Mutating a minibinder against a ribosome hibernation promoting factor

The target is a ribosome hibernation promoting factor from Planctomycetota, possibly a single domain of the full protein.

Target sequence: MRVDVVGFKLEVTDAIRAHAETKAGKLPKFFDGTQQVTFRLTALGPGHGGFEVEVVVDVEKHDDFVAKATGDDLYLTIDSAVHKVTRQLTTFKEKLKQSGHHPR

Starting binder, 88 residues: SIYQRNLRAARRVSRRAVRKYSRQIRAAKSEDALFDLLEDIAQEVMKILMKQGVLPNPATNPEAHKLDNADFADVHDILYALAKELLQ

The target's site is mostly helical. One helix carries His19, Thr22 and Lys26, and another carries Tyr75, Leu76, Asp79, Ser80, His83, Lys84 and Arg87, preceded by Thr70 in a strand and Asp72 in a loop. The binder meets this surface with helix 2, helix 3 and the loop between them. All structures and binding effects here are model predictions, and experiments might show otherwise. Each variant is made from the incumbent, the best design so far, and compared with it.

1. I2V and F35A. Binder Ile2, in helix 1, has no steady target contact, while Phe35, in helix 2, packs on target Arg87. The variant is predicted to bind more tightly and becomes the incumbent. Val2 stays out of the interface, Ala35 only grazes target Lys84, and binder Asp77 gains a hydrogen bond to His83. Removing the ring may free space around Arg87, though neither mutation is tested alone.

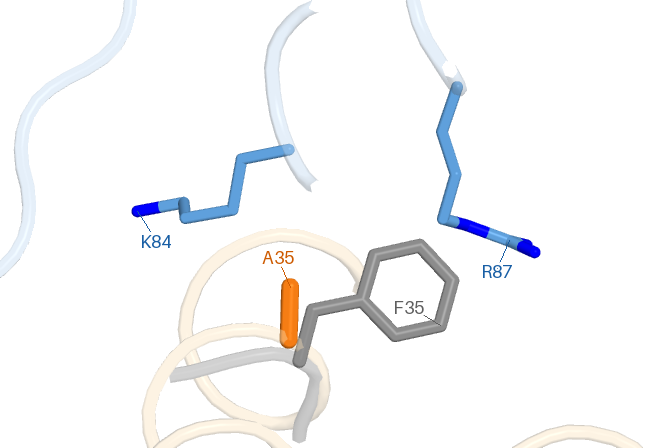
F35A near target Lys84 and Arg87, with the old side chain gray, the new one orange and target residues blue. These views use one predicted model apiece and draw its polar contacts as dashes; the text follows the consensus of the predictions, so the two can differ.

2. N69G. Binder Asn69, in the loop, just brushes target Lys26. The variant scores level with the incumbent, which stays. Gly69 has no steady contact, and binder Asp77 loses its bond to His83, suggesting that neither interaction matters much.

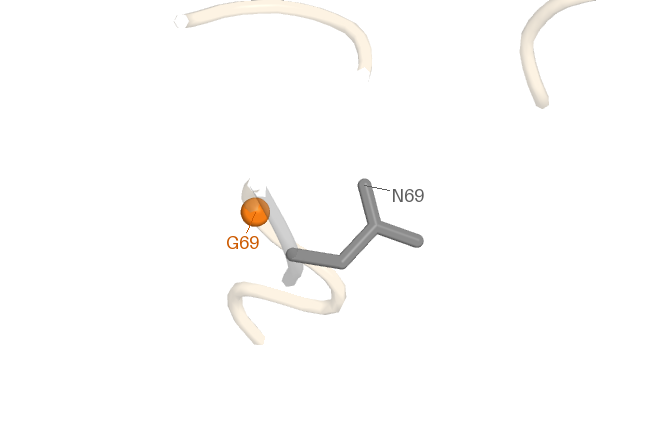
N69G, with no target residue close enough to draw.

3. D32N. Binder Asp32, in helix 2, makes no lasting contact with the target. The variant is a better predicted binder and takes over as incumbent. Asn32 hydrogen-bonds to target Arg87, binder Asp36 moves its salt bridge from Lys84 to Arg87, and binder Glu39 also pairs with Arg87. Some contacts with Ser80 are lost. The gain plausibly comes from this polar cluster holding the arginine's guanidinium group.

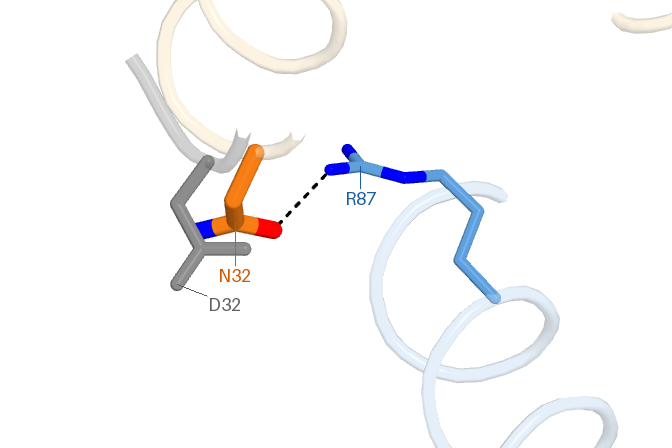
D32N beside target Arg87, with the old binder laid onto the new pose.

4. E39A and A73I. Binder Glu39, in helix 2, hydrogen-bonds to target Ser80 and His83, packs on His83 and Lys84, and pairs with Arg87. Binder Ala73, in helix 3, lightly touches His83. By the model, this variant is far less likely to bind. The pose shifts, Ala39 keeps a backbone bond to Ser80 and some packing, Ile73 has no steady contact, and the Arg87 cluster dissolves. The missing carboxylate is a likely cause, but the bulkier isoleucine may contribute.

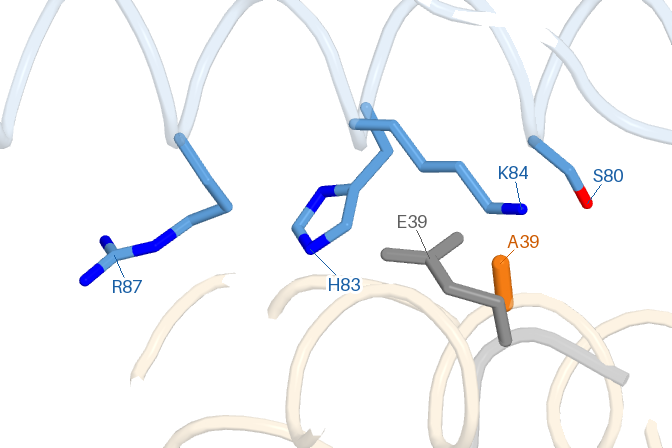
E39A among target Ser80, His83, Lys84 and Arg87.

5. M46L. Binder Met46, in helix 2, rests on target Leu76. The variant scores below the incumbent. Leu46 packs on the same residue, so the contacts do not explain the drop. A flexible, unbranched chain may simply fit better.

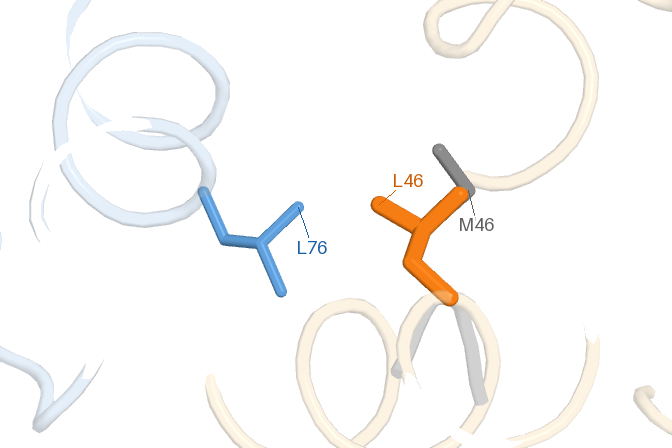
M46L against target Leu76.

6. Q43D. Binder Gln43, in helix 2, hydrogen-bonds to the backbone of target Thr70 and packs on Leu76 and Ser80. Predicted binding is far weaker. Asp43 scarcely reaches Leu76 and the pose shifts, parting binder Glu39 from its bond to Ser80 and binder Pro58 from His19. Aspartate is probably too short to reach the strand, and its charge is a poor match for a leucine neighbor.

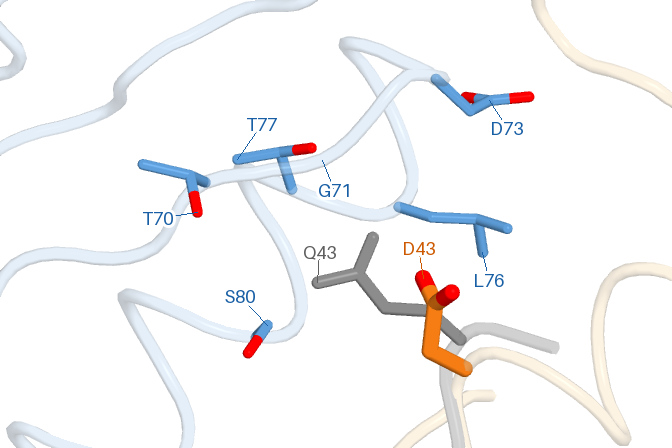
Q43D near target Thr70, Leu76 and Ser80.

7. Q24K. Binder Gln24 lies in helix 1, without steady target contact. The variant is a poorer predicted binder. Lys24 makes no steady contact either, and the interface offers no explanation.

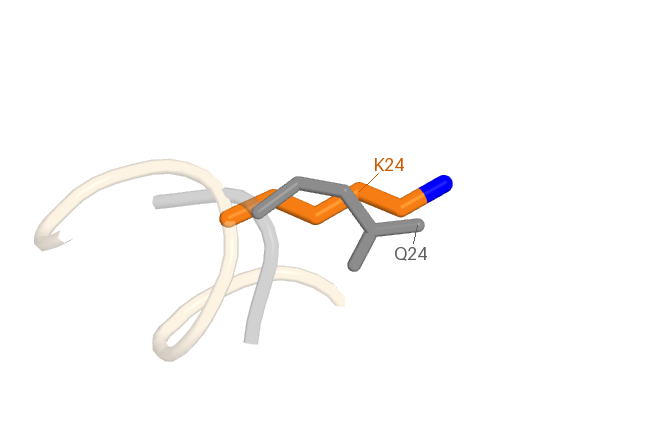
Q24K, with no target residue within drawing range.

8. H76F. Binder His76, in helix 3, packs on target His83. Predicted binding is essentially unchanged, and the incumbent stays. Phe76 packs on His83 too, suggesting that either ring serves. Binder Asp36 and Glu39 gain salt bridges to Lys84, while Glu39 loses its bond to Ser80.

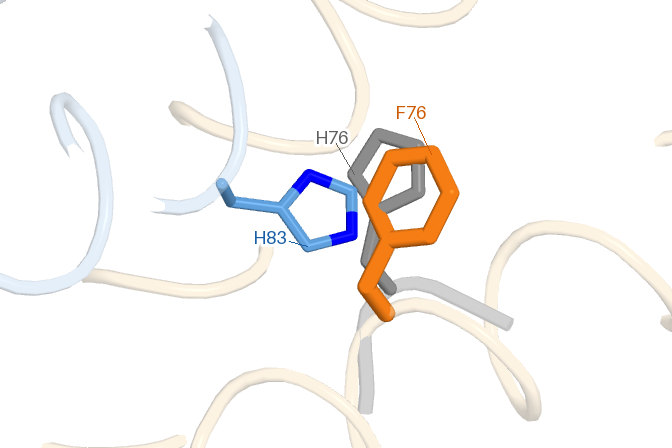
H76F against target His83.

9. N32E. Binder Asn32 hydrogen-bonds to target Arg87. The variant is predicted to bind more weakly. Glu32 finds no steady partner, binder Asp36 returns to Lys84, and binder Glu39 lets go of Arg87. A complementary charge is apparently not enough, and the longer side chain may be badly placed to join the cluster.

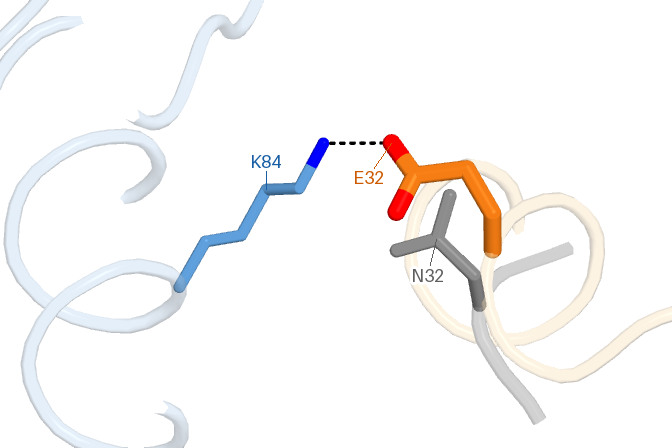
N32E and target Lys84, with the old binder laid onto the new pose.

10. N32D and H76F. In the incumbent, Asn32 bonds to target Arg87 and His76 packs on target His83. The pair scores about the same as the incumbent and is not kept. Phe76 preserves the packing, and Asp32 now forms a salt bridge and a backbone hydrogen bond with Arg87, which it did not do before variant 3. Engaging the arginine therefore seems to matter more than whether position 32 is charged.

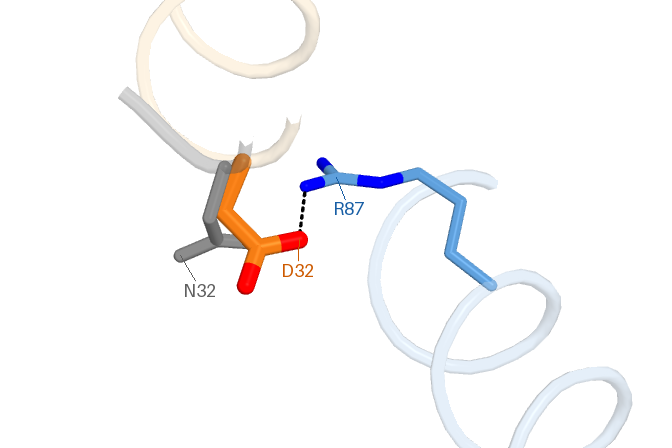
N32D beside target Arg87.

11. M46W. Binder Met46 packs on target Leu76. The variant is a much poorer predicted binder. Trp46 touches both Leu76 and Asp79, but binder Asn32, Asp36 and Glu39 all lose their bonds to Arg87. The large indole may disturb the seating of helix 2, which would agree with the leucine result in suggesting a shape-sensitive spot.

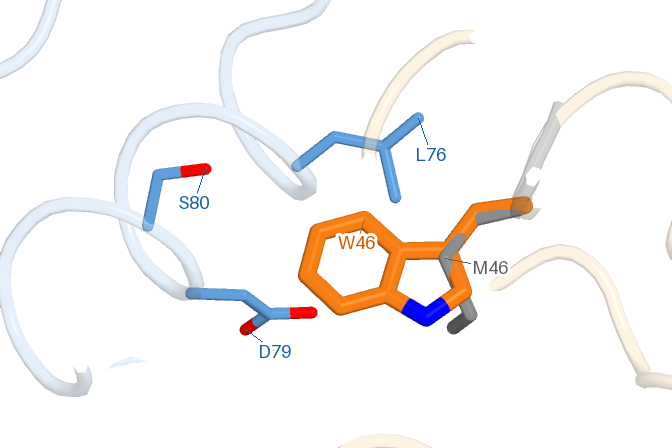
W46 from the M46W mutation, near target Leu76, Asp79 and Ser80.

12. A59W and F72S. Binder Ala59, in the loop, sits on target Tyr75, and binder Phe72, in helix 3, covers Asp79, Ser80 and His83. The model rates the variant less likely to bind. Trp59 hydrogen-bonds to target Asp73 and packs on Asp73, Leu74 and Tyr75. Ser72 hydrogen-bonds to Lys23 and Asp79 but no longer reaches Ser80 or His83, and binder Asn32 and Asp36 release Arg87. The new bonds apparently fail to offset these losses, for which either mutation could be responsible.

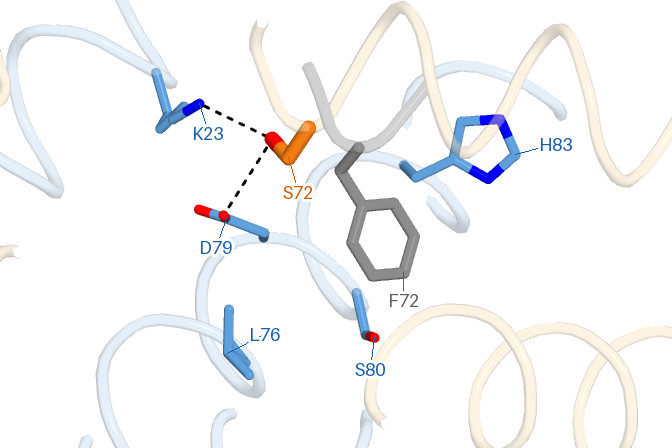
F72S among target Lys23, Asp79, Ser80 and His83.

13. A59M. Binder Ala59 packs on target Tyr75. This variant scores below the incumbent. Met59 gains no new partner beyond Tyr75, while the distant Asn32 and Asp36 lose hold of Arg87. Extra bulk in the loop may nudge the whole binder.

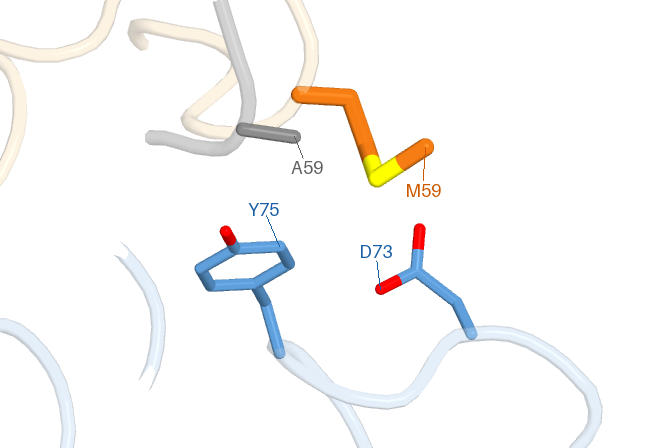
A59M near target Asp73 and Tyr75.

14. D71A and F72R. Binder Asp71, in the loop, forms a salt bridge with target Lys26, and Phe72 packs on target Asp79, Ser80 and His83. The variant is predicted to bind far more weakly. Neither new residue holds a steady contact, the pose shifts, and the Arg87 cluster comes apart. A charge pair and an aromatic contact vanish together, so their shares cannot be separated.

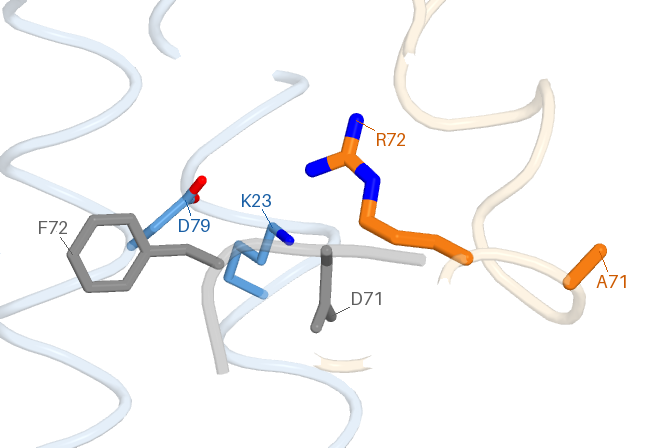
F72R and D71A with target Lys23 and Asp79, the old binder laid onto the new pose.

15. D36G and A59V. Binder Asp36, in helix 2, pairs with target Arg87, and Ala59 lies against target Tyr75. The variant scores far below the incumbent. Val59 still packs on Tyr75, but Gly36 has no steady contact, and binder Asn32 and Glu39 lose their bonds to Arg87. Glycine removes a charge and tends to loosen helices, making it a plausible cause, although valine's added bulk may also cost something.

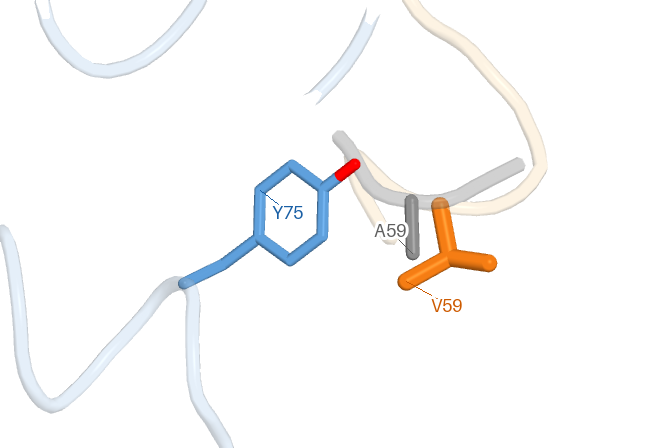
A59V against target Tyr75.

16. D71V. Binder Asp71 pairs with target Lys26. Modelled binding is weaker. Val71 makes no steady contact, and the Arg87 cluster is lost again. This lone mutation suggests that the salt bridge helps hold the binder in position.

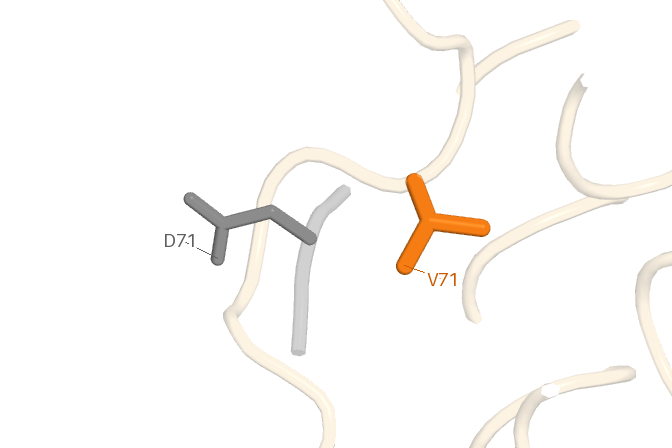
D71V, with the old binder laid onto the new pose and no target residue near enough to draw.

The best design is variant 3, carrying I2V, D32N and F35A. It is a far better predicted binder than the starting design, and the model is confident in its interface.

Final sequence: SVYQRNLRAARRVSRRAVRKYSRQIRAAKSENALADLLEDIAQEVMKILMKQGVLPNPATNPEAHKLDNADFADVHDILYALAKELLQ

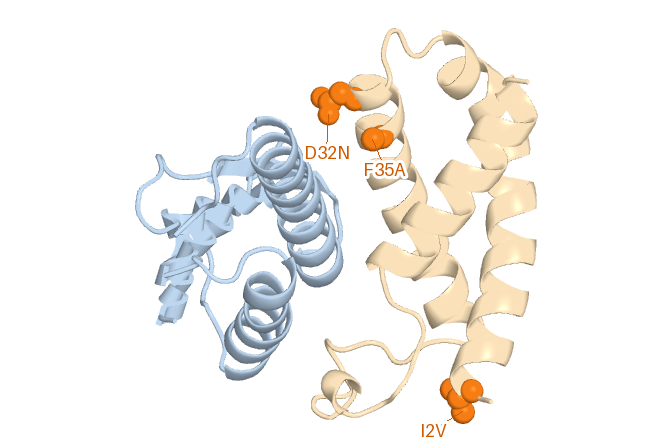
The final complex, with the target pale blue, the binder pale orange and the side chains that differ from the start as orange spheres.

The predictions favor a binder that surrounds target Arg87 with polar groups from helix 2: asparagine at 32 (aspartate also serves alongside Phe76) and carboxylates at 36 and 39, with Glu39 also bonding to Ser80 and His83. A small residue at 35 is compatible with this cluster. Further along, they favor glutamine at 43 to reach the Thr70 backbone and methionine at 46 on Leu76. Binder Lys47 pairs with target Asp72 and Pro58 packs on His19 and Tyr75, though neither is tested.

In the loop, the model prefers a small alanine at 59 against Tyr75 and aspartate at 71 opposite Lys26. In helix 3, Phe72 covers Asp79, Ser80 and His83, and both variants replacing it fare worse, each with a second mutation. Position 76 accepts histidine or phenylalanine.

The predictions argue against glutamate at 32, aspartate at 43, leucine or tryptophan at 46, added bulk at 59, lysine at 24, and removing the interface carboxylates at 36, 39 or 71. New local contacts are no guarantee of tighter predicted binding, particularly when they come with the loss of the cluster around Arg87.